Engineer: A histidine lies in the strands of this site, near an aspartate and a glutamate. The target is a glyoxalase/bleomycin resistance protein/dioxygenase from Allomeiothermus silvanus, and the binder is a nanobody, numbered sequentially.

Target: MNKYLSRVSLYTPDLEPALEFYRSLGLEPRRELPARKGHRAVELGFSGSPGQASSEAACLILHDDPRRQFTDLEIEVEDVRELYKTLKLNPAILWLELPGEGADGWQATLRGPDGNVLHIHSS

Starting nanobody: DVQLQESGGGLVQAGGSLRLSCAASGSDEIFSYRGWWRQAPGKEREFVARISSDGRTMLADSVKGRFTISIDSAENTLALQMNRLKPEDTAVYYCFAIYRDAYWGQGTQVTVSS

Modelled complex:
Amino acid sequence: MNKYLSRVSLYTPDLEPALEFYRSLGLEPRRELPARKGHRAVELGFSGSPGQASSEAACLILHDDPRRQFTDLEIEVEDVRELYKTLKLNPAILWLELPGEGADGWQATLRGPDGNVLHIHSS
Amino acid sequence: DVQLQESGGGLVQAGGSLRLSCAASGSDEIFSYRGWWRQAPGKEREFVARISSDGRTMLADSVKGRFTISIDSAENTLALQMNRLKPEDTAVYYCFAIYRDAYWGQGTQVTVSS
Repeated sequence: MNKYLSRVSLYTPDLEPALEFYRSLGLEPRRELPARKGHRAVELGFSGSPGQASSEAACLILHDDPRRQFTDLEIEVEDVRELYKTLKLNPAILWLELPGEGADGWQATLRGPDGNVLHIHSS
Repeated sequence: DVQLQESGGGLVQAGGSLRLSCAASGSDEIFSYRGWWRQAPGKEREFVARISSDGRTMLADSVKGRFTISIDSAENTLALQMNRLKPEDTAVYYCFAIYRDAYWGQGTQVTVSS
């Protein structure tokens, strides 16, 4: 299984100009997500490229909720449980959610040595 | 400081339903993920369900089709609707929320009698 960034969530104070900018980079709005407390979120992605499945393309979530100004990262890894076995030996990593088995695969959440939160999943 | 409080647990007969709720103090706090884990006596905690800030959900295979996770937008309260309960669902259910840290509730007992 290839490893890749699967989702990135970014804050913007002004959604319409930000959408214009990301569209100029080749990202296309795919859908508007349900609003929360009057704040919008839009999913963007690249058009499919030849020889690449659309499900493997990173998805950008752009939102205007000022209470969530930090970036959220989701990473597809080959095997969450094997990665956990390796990474649990590192005392600088804090496991916020241990590996859990969902119907569609495994997931976990960690805070890395630099304080950033990563959500990892595998099928 | 975020504090999570579960409610809605109790005793129910097999085949019945319960709805768990989880309220966060300082209700304006925003989380990347919220969800539920459970722990039966003598067992490790196991994942039940989660919902991301953009509405994506994941459920454990053992509860898919029976449980539904949701957020009440009016009250910003996490809920777990549990239908067709089985004795194997008996456990303490813990809600969690994650942003830069993980926050856990104190747990609520669910007991499913046969």

Analyst: Every structure and outcome here is computed, and none is measured. Each design is compared with its parent, the best so far.

Engineer: What does S32D do? The binder's Ser32, in CDR1, hydrogen-bonds to the target's Asp72.

Analyst: It ranks lower, and no reliable binding arrangement emerges. Facing one carboxylate with another is probably repulsive.

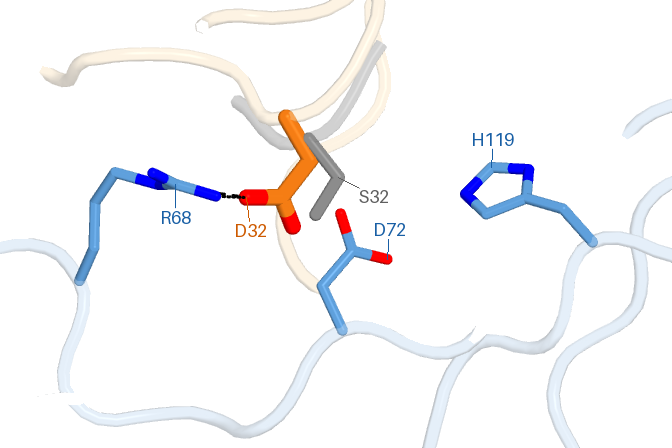
S32D near target Arg68, Asp72 and His119, with the old side chain gray, the new one orange and the target's residues blue. Dashes in these pictures mark polar contacts in a single prediction; the discussion ignores those that don't recur across predictions.

Engineer: And I30D? Ile30, also in CDR1, rests against target Arg67 and Arg68.

Analyst: The modelled interface improves, making this the parent. Asp30 forms salt bridges with target Arg36 and Arg68, which likely outweigh the like charge of target Asp65 nearby.

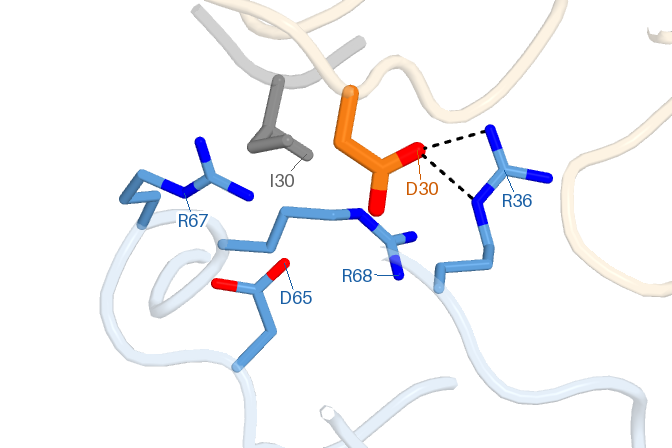
I30D among target Arg36, Asp65, Arg67 and Arg68.

Engineer: What about Y33M, F96L and D101N together? Tyr33 in CDR1 hydrogen-bonds to target Glu74 and touches His119. In CDR3, Phe96 contacts target Glu97 and Asp101 pairs with target Arg111.

Analyst: The calculation strongly disfavors them and cannot place the binder confidently. Losing two polar interactions may matter, but the three effects are inseparable.

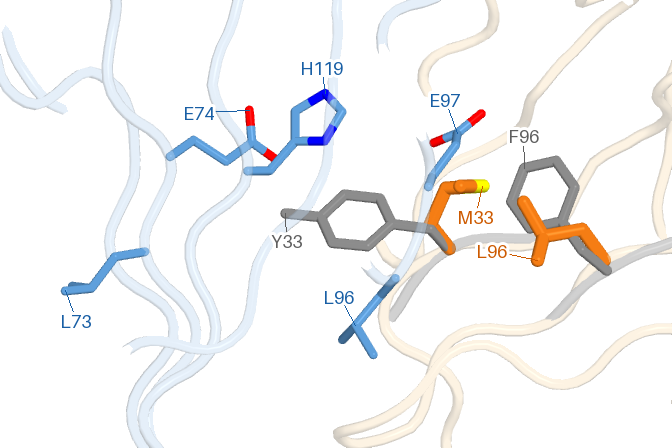
Y33M and F96L laid on the parent's pose, near target Glu74, Glu97 and His119.

Engineer: Take D30E, R50H and D54V. Asp30 bridges to those arginines. In CDR2, Arg50 hydrogen-bonds to target Gln107 and His119, while Asp54 pairs with target Arg7 and touches Leu33.

Analyst: This design ranks far lower, with no dependable pose. Three polar side chains change at once, so none can be singled out.

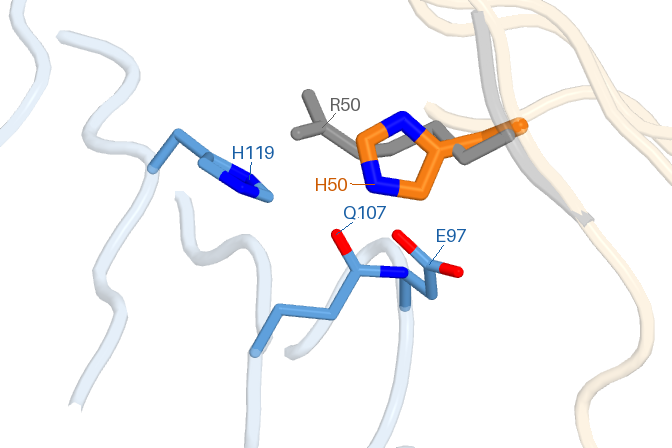
R50H laid on the parent's pose, near target Glu97, Gln107 and His119.

Engineer: How does D54I fare alone? Besides those contacts, Asp54 sits near the like charge of target Glu43.

Analyst: It is predicted to destabilize the complex greatly, leaving its geometry uncertain. The Arg7 salt bridge seems worth more than relief from Glu43, and the earlier valine cannot form it either.

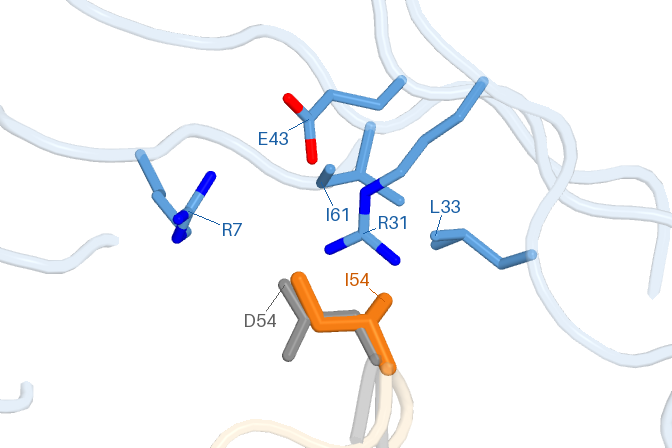
D54I laid on the parent's pose, near target Arg7, Leu33 and Glu43.

Engineer: And R100W in CDR3? Arg100 lies against target Phe70, and its backbone hydrogen-bonds to target Arg111.

Analyst: The modelled interface deteriorates. Tryptophan keeps both contacts, but the binder's Tyr99 loses its hydrogen bonds to the target backbone at Gln69 and Phe70. The bulky ring may disturb the loop.

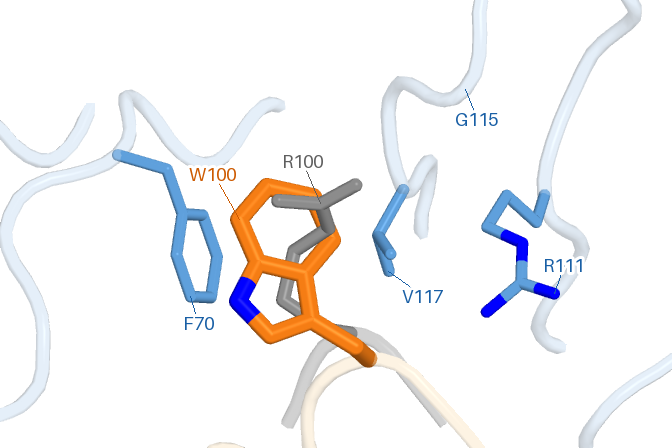
R100W near target Phe70, Arg111 and Gly115.

Engineer: Consider D30L, R56W and D101T. Asp30 and Asp101 pair with target arginines. Arg56, in CDR2, pairs with target Glu74 while lying against Arg7.

Analyst: The combination ranks much lower and yields no trustworthy pose. Removing three charged partners plausibly explains that, though their shares are unknown.

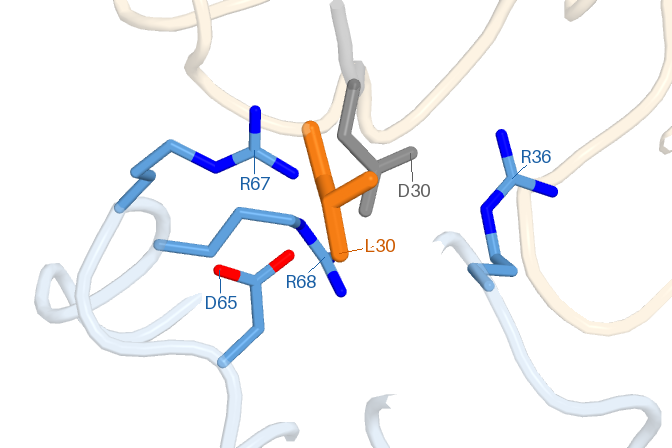
D30L laid on the parent's pose, near target Arg36, Arg67 and Arg68.

Engineer: What happens with S32K, replacing the serine that bonds to target Asp72?

Analyst: It is heavily disfavored by the calculation, and the binder's placement is uncertain. Charge complementarity looks insufficient here. Lysine may be too long, or be repelled by target Arg68.

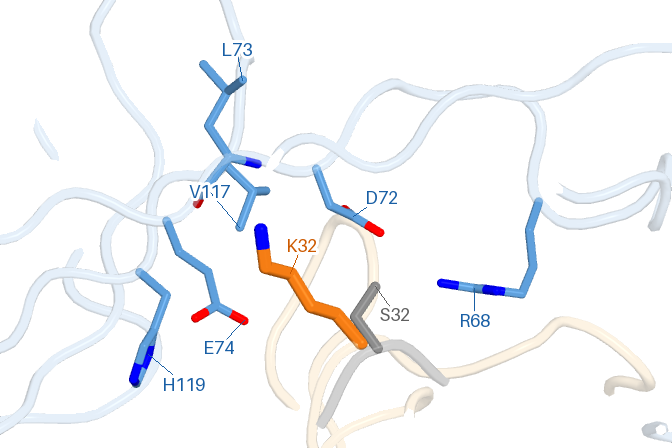
S32K laid on the parent's pose, near target Arg68, Asp72 and Glu74.

Engineer: And R56L alone? Arg56 meets both an opposite charge, target Glu74, and a like one, target Arg7.

Analyst: A large destabilization is predicted, without a credible pose. The Glu74 salt bridge apparently outweighs the repulsion, and neither leucine nor the earlier tryptophan can supply it.

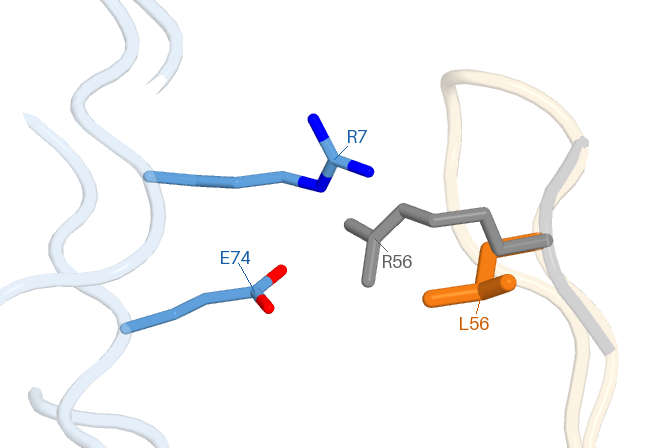
R56L laid on the parent's pose, near target Arg7 and Glu74.

Engineer: What of Y33R? Tyr33 offers target Glu74 a hydrogen bond and leans on His119.

Analyst: The modelled interface improves greatly, and this becomes the parent. Arg33 still lies against His119 and now makes a salt bridge with Glu74. A long, positive side chain appears well matched to this acidic patch.

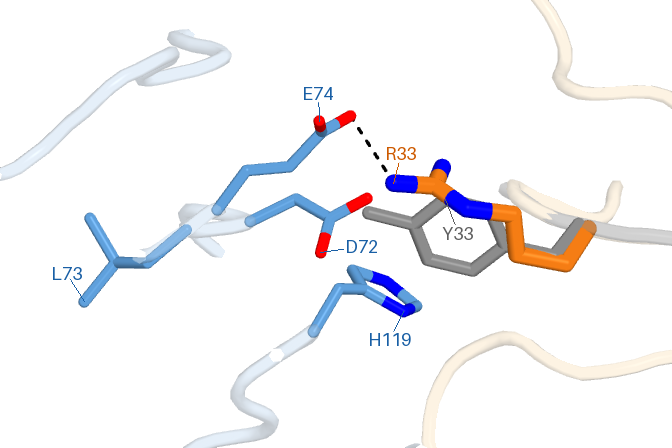
Y33R near target Asp72, Glu74 and His119.

Engineer: How about D28R in CDR1? Asp28 starts out paired with target Lys37, but in this parent only grazes target Arg67.

Analyst: The ranking is essentially unchanged, so the parent stays. Arg28 also just brushes Arg67, probably too loosely for charge to matter.

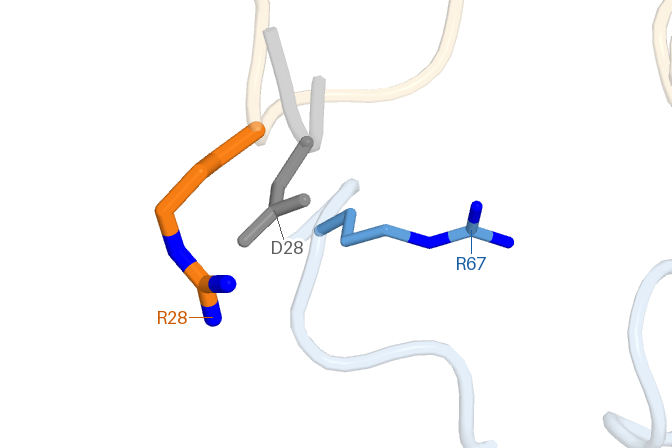
D28R near target Arg67.

Engineer: And D28S, putting a small neutral residue at that glancing contact?

Analyst: The calculation is indifferent, and the parent is retained. Serine likewise skims target Arg67, suggesting that the acid contributes little.

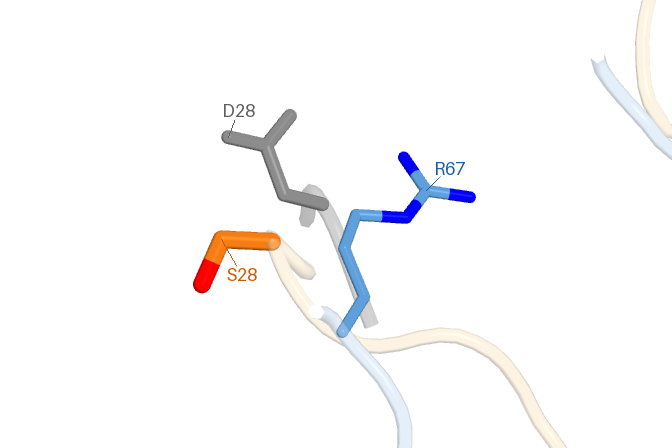
D28S near target Arg67.

Engineer: What about D28E, lengthening the acid beside target Arg67?

Analyst: It ranks about level and is not kept. The extra reach yields no salt bridge. The binder's Lys64 loses its pairing with target Asp104, at no evident cost.

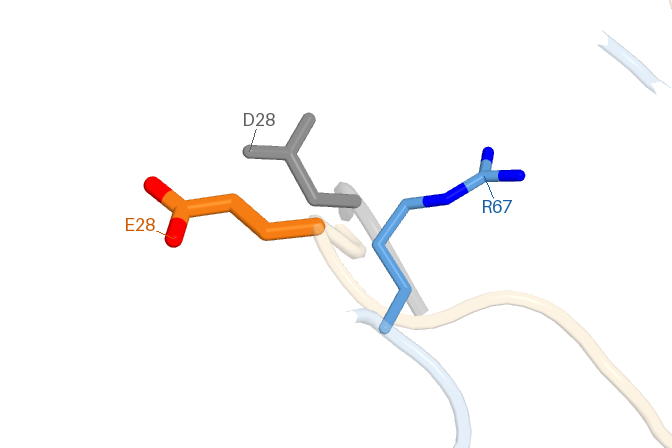
D28E near target Arg67.

Engineer: Now combine D28S, S32N and M58W. Asp28 grazes target Arg67, Ser32 bonds to target Asp72, and Met58 in CDR2 contacts target Gly102 and Gln107.

Analyst: Together they are predicted to stabilize the complex, and all three carry forward. Asn32 hydrogen-bonds to both Arg68 and Asp72, Trp58 rests on Gln107, and the binder's Arg33 gains a hydrogen bond to target His119. A neutral amide can donate and accept, which may suit this spot better than aspartate or lysine. D28S alone is neutral, hinting at the other two, but neither is isolated.

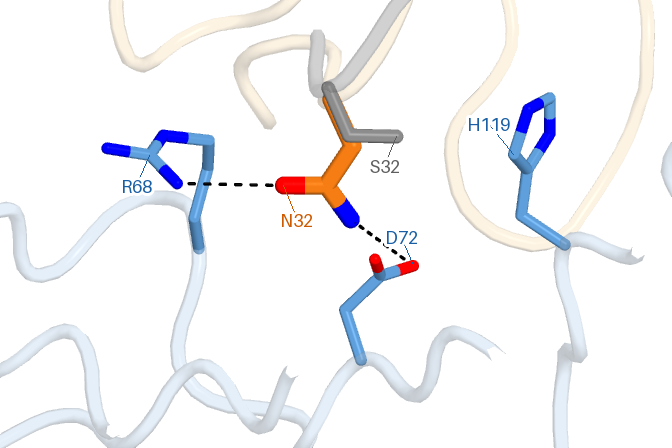
S32N near target Arg68, Asp72 and His119.

Engineer: What does the reversal R33Y do here? Arg33 now pairs with target Asp72 and Glu74 and hydrogen-bonds to His119.

Analyst: The modelled interface deteriorates sharply. Tyrosine bonds to Glu74 and touches His119, but the salt bridges and the histidine hydrogen bond vanish. That supports positive charge as the source of arginine's advantage.

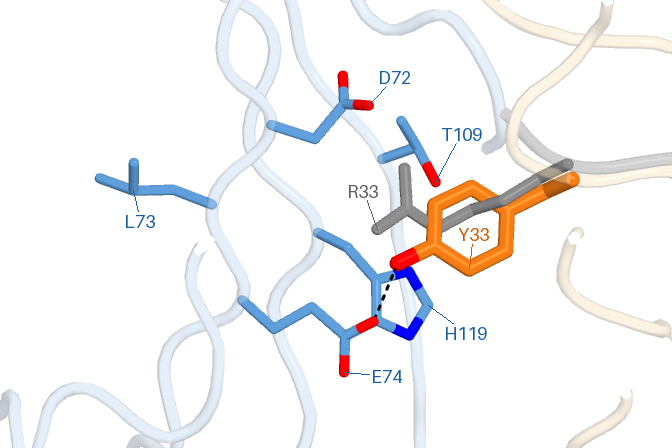
R33Y near target Asp72, Glu74 and His119.

Engineer: And Y99M in CDR3? Tyr99 lies against target Arg68 and Phe70 and hydrogen-bonds to the backbone of Gln69 and Phe70.

Analyst: It ranks lower. Methionine preserves the packing but not the hydrogen bonds, so tyrosine's hydroxyl probably matters.

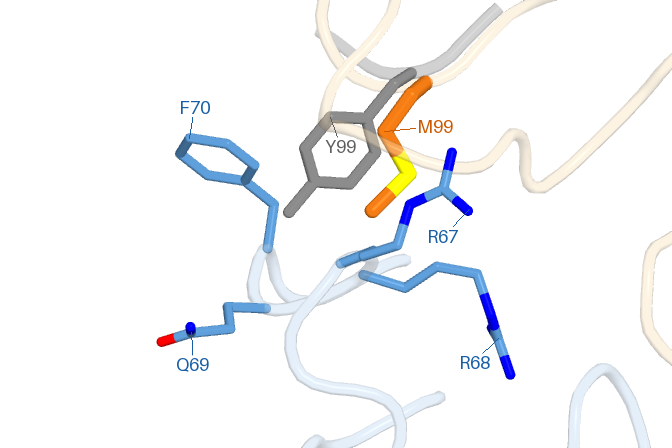
Y99M near target Arg68, Gln69 and Phe70.

Engineer: What about E29Y, R50N and S53G? Glu29 in CDR1 hardly reaches target Arg67. Arg50 pairs with target Glu97 and contacts Gln107 and His119, while Ser53 in CDR2 hydrogen-bonds to target Arg68.

Analyst: The calculation disfavors this set. Tyr29 stays peripheral, Asn50 hydrogen-bonds to Glu97 and Gln107 without a salt bridge, and Gly53 bonds through its backbone to target Arg36 instead. The binder's Asn32 also loses its hydrogen bond to target Asp72. Any of these shifts could contribute.

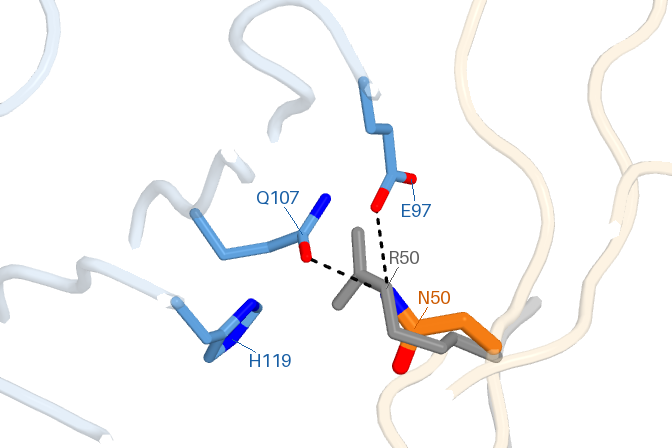
R50N near target Glu97, Gln107 and His119.

Engineer: And D101S, at the aspartate paired with target Arg111?

Analyst: It is predicted to destabilize the complex. Serine scarcely reaches target Leu96 and Arg111, and the missing salt bridge is the likely cause. The earlier designs with asparagine or threonine here also remove that charge.

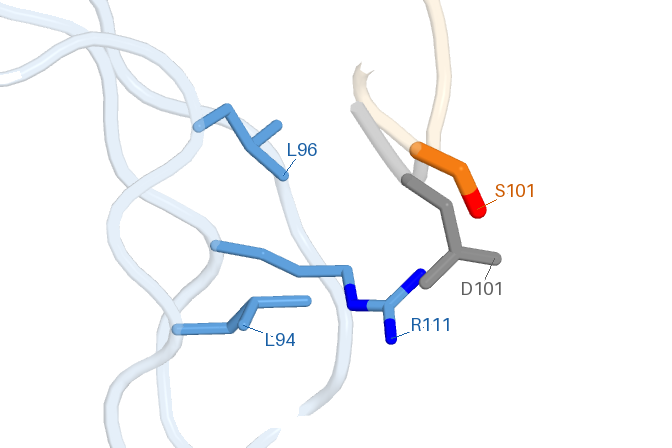
D101S near target Leu94, Leu96 and Arg111.

Engineer: Which design comes out best overall?

Analyst: The one carrying D28S, I30D, S32N, Y33R and M58W. It ranks far above the start, with a confidently predicted interface.

Final nanobody: DVQLQESGGGLVQAGGSLRLSCAASGSSEDFNRRGWWRQAPGKEREFVARISSDGRTWLADSVKGRFTISIDSAENTLALQMNRLKPEDTAVYYCFAIYRDAYWGQGTQVTVSS

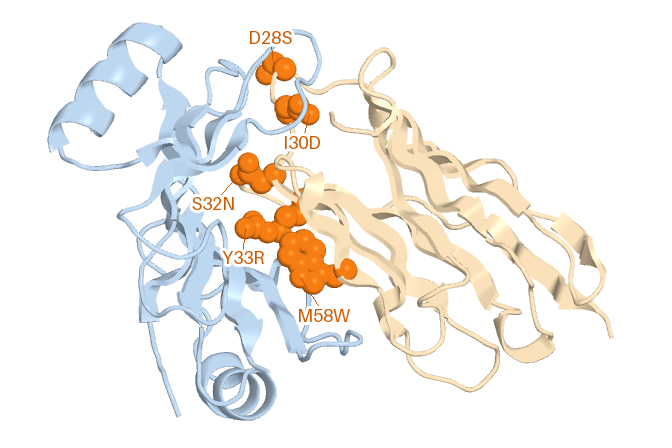
The final complex, with the target pale blue, the binder pale orange and side chains differing from the start as orange spheres.

Engineer: So what does this target want from a binder?

Analyst: The predictions favor charges matched patch by patch. That means binder arginines at 33, facing target Asp72, Glu74 and His119, and at 56, facing Glu74. It also means aspartates at 30, 54 and 101, facing the target's Arg36 region, Arg7 and Arg111 respectively.

They favor Tyr99 for bonding to the target backbone, and arginine over tryptophan at 100. Position 32 seems to need a small, neutral hydrogen-bonding residue. Asn32, Trp58 and Arg50 belong to the best design, though their support comes only from combined mutations, and position 28 tolerates varied side chains. The calculation argues against aspartate or lysine at 32, hydrophobic replacements at 54 or 56, and giving up the salt bridges at 33 or 101.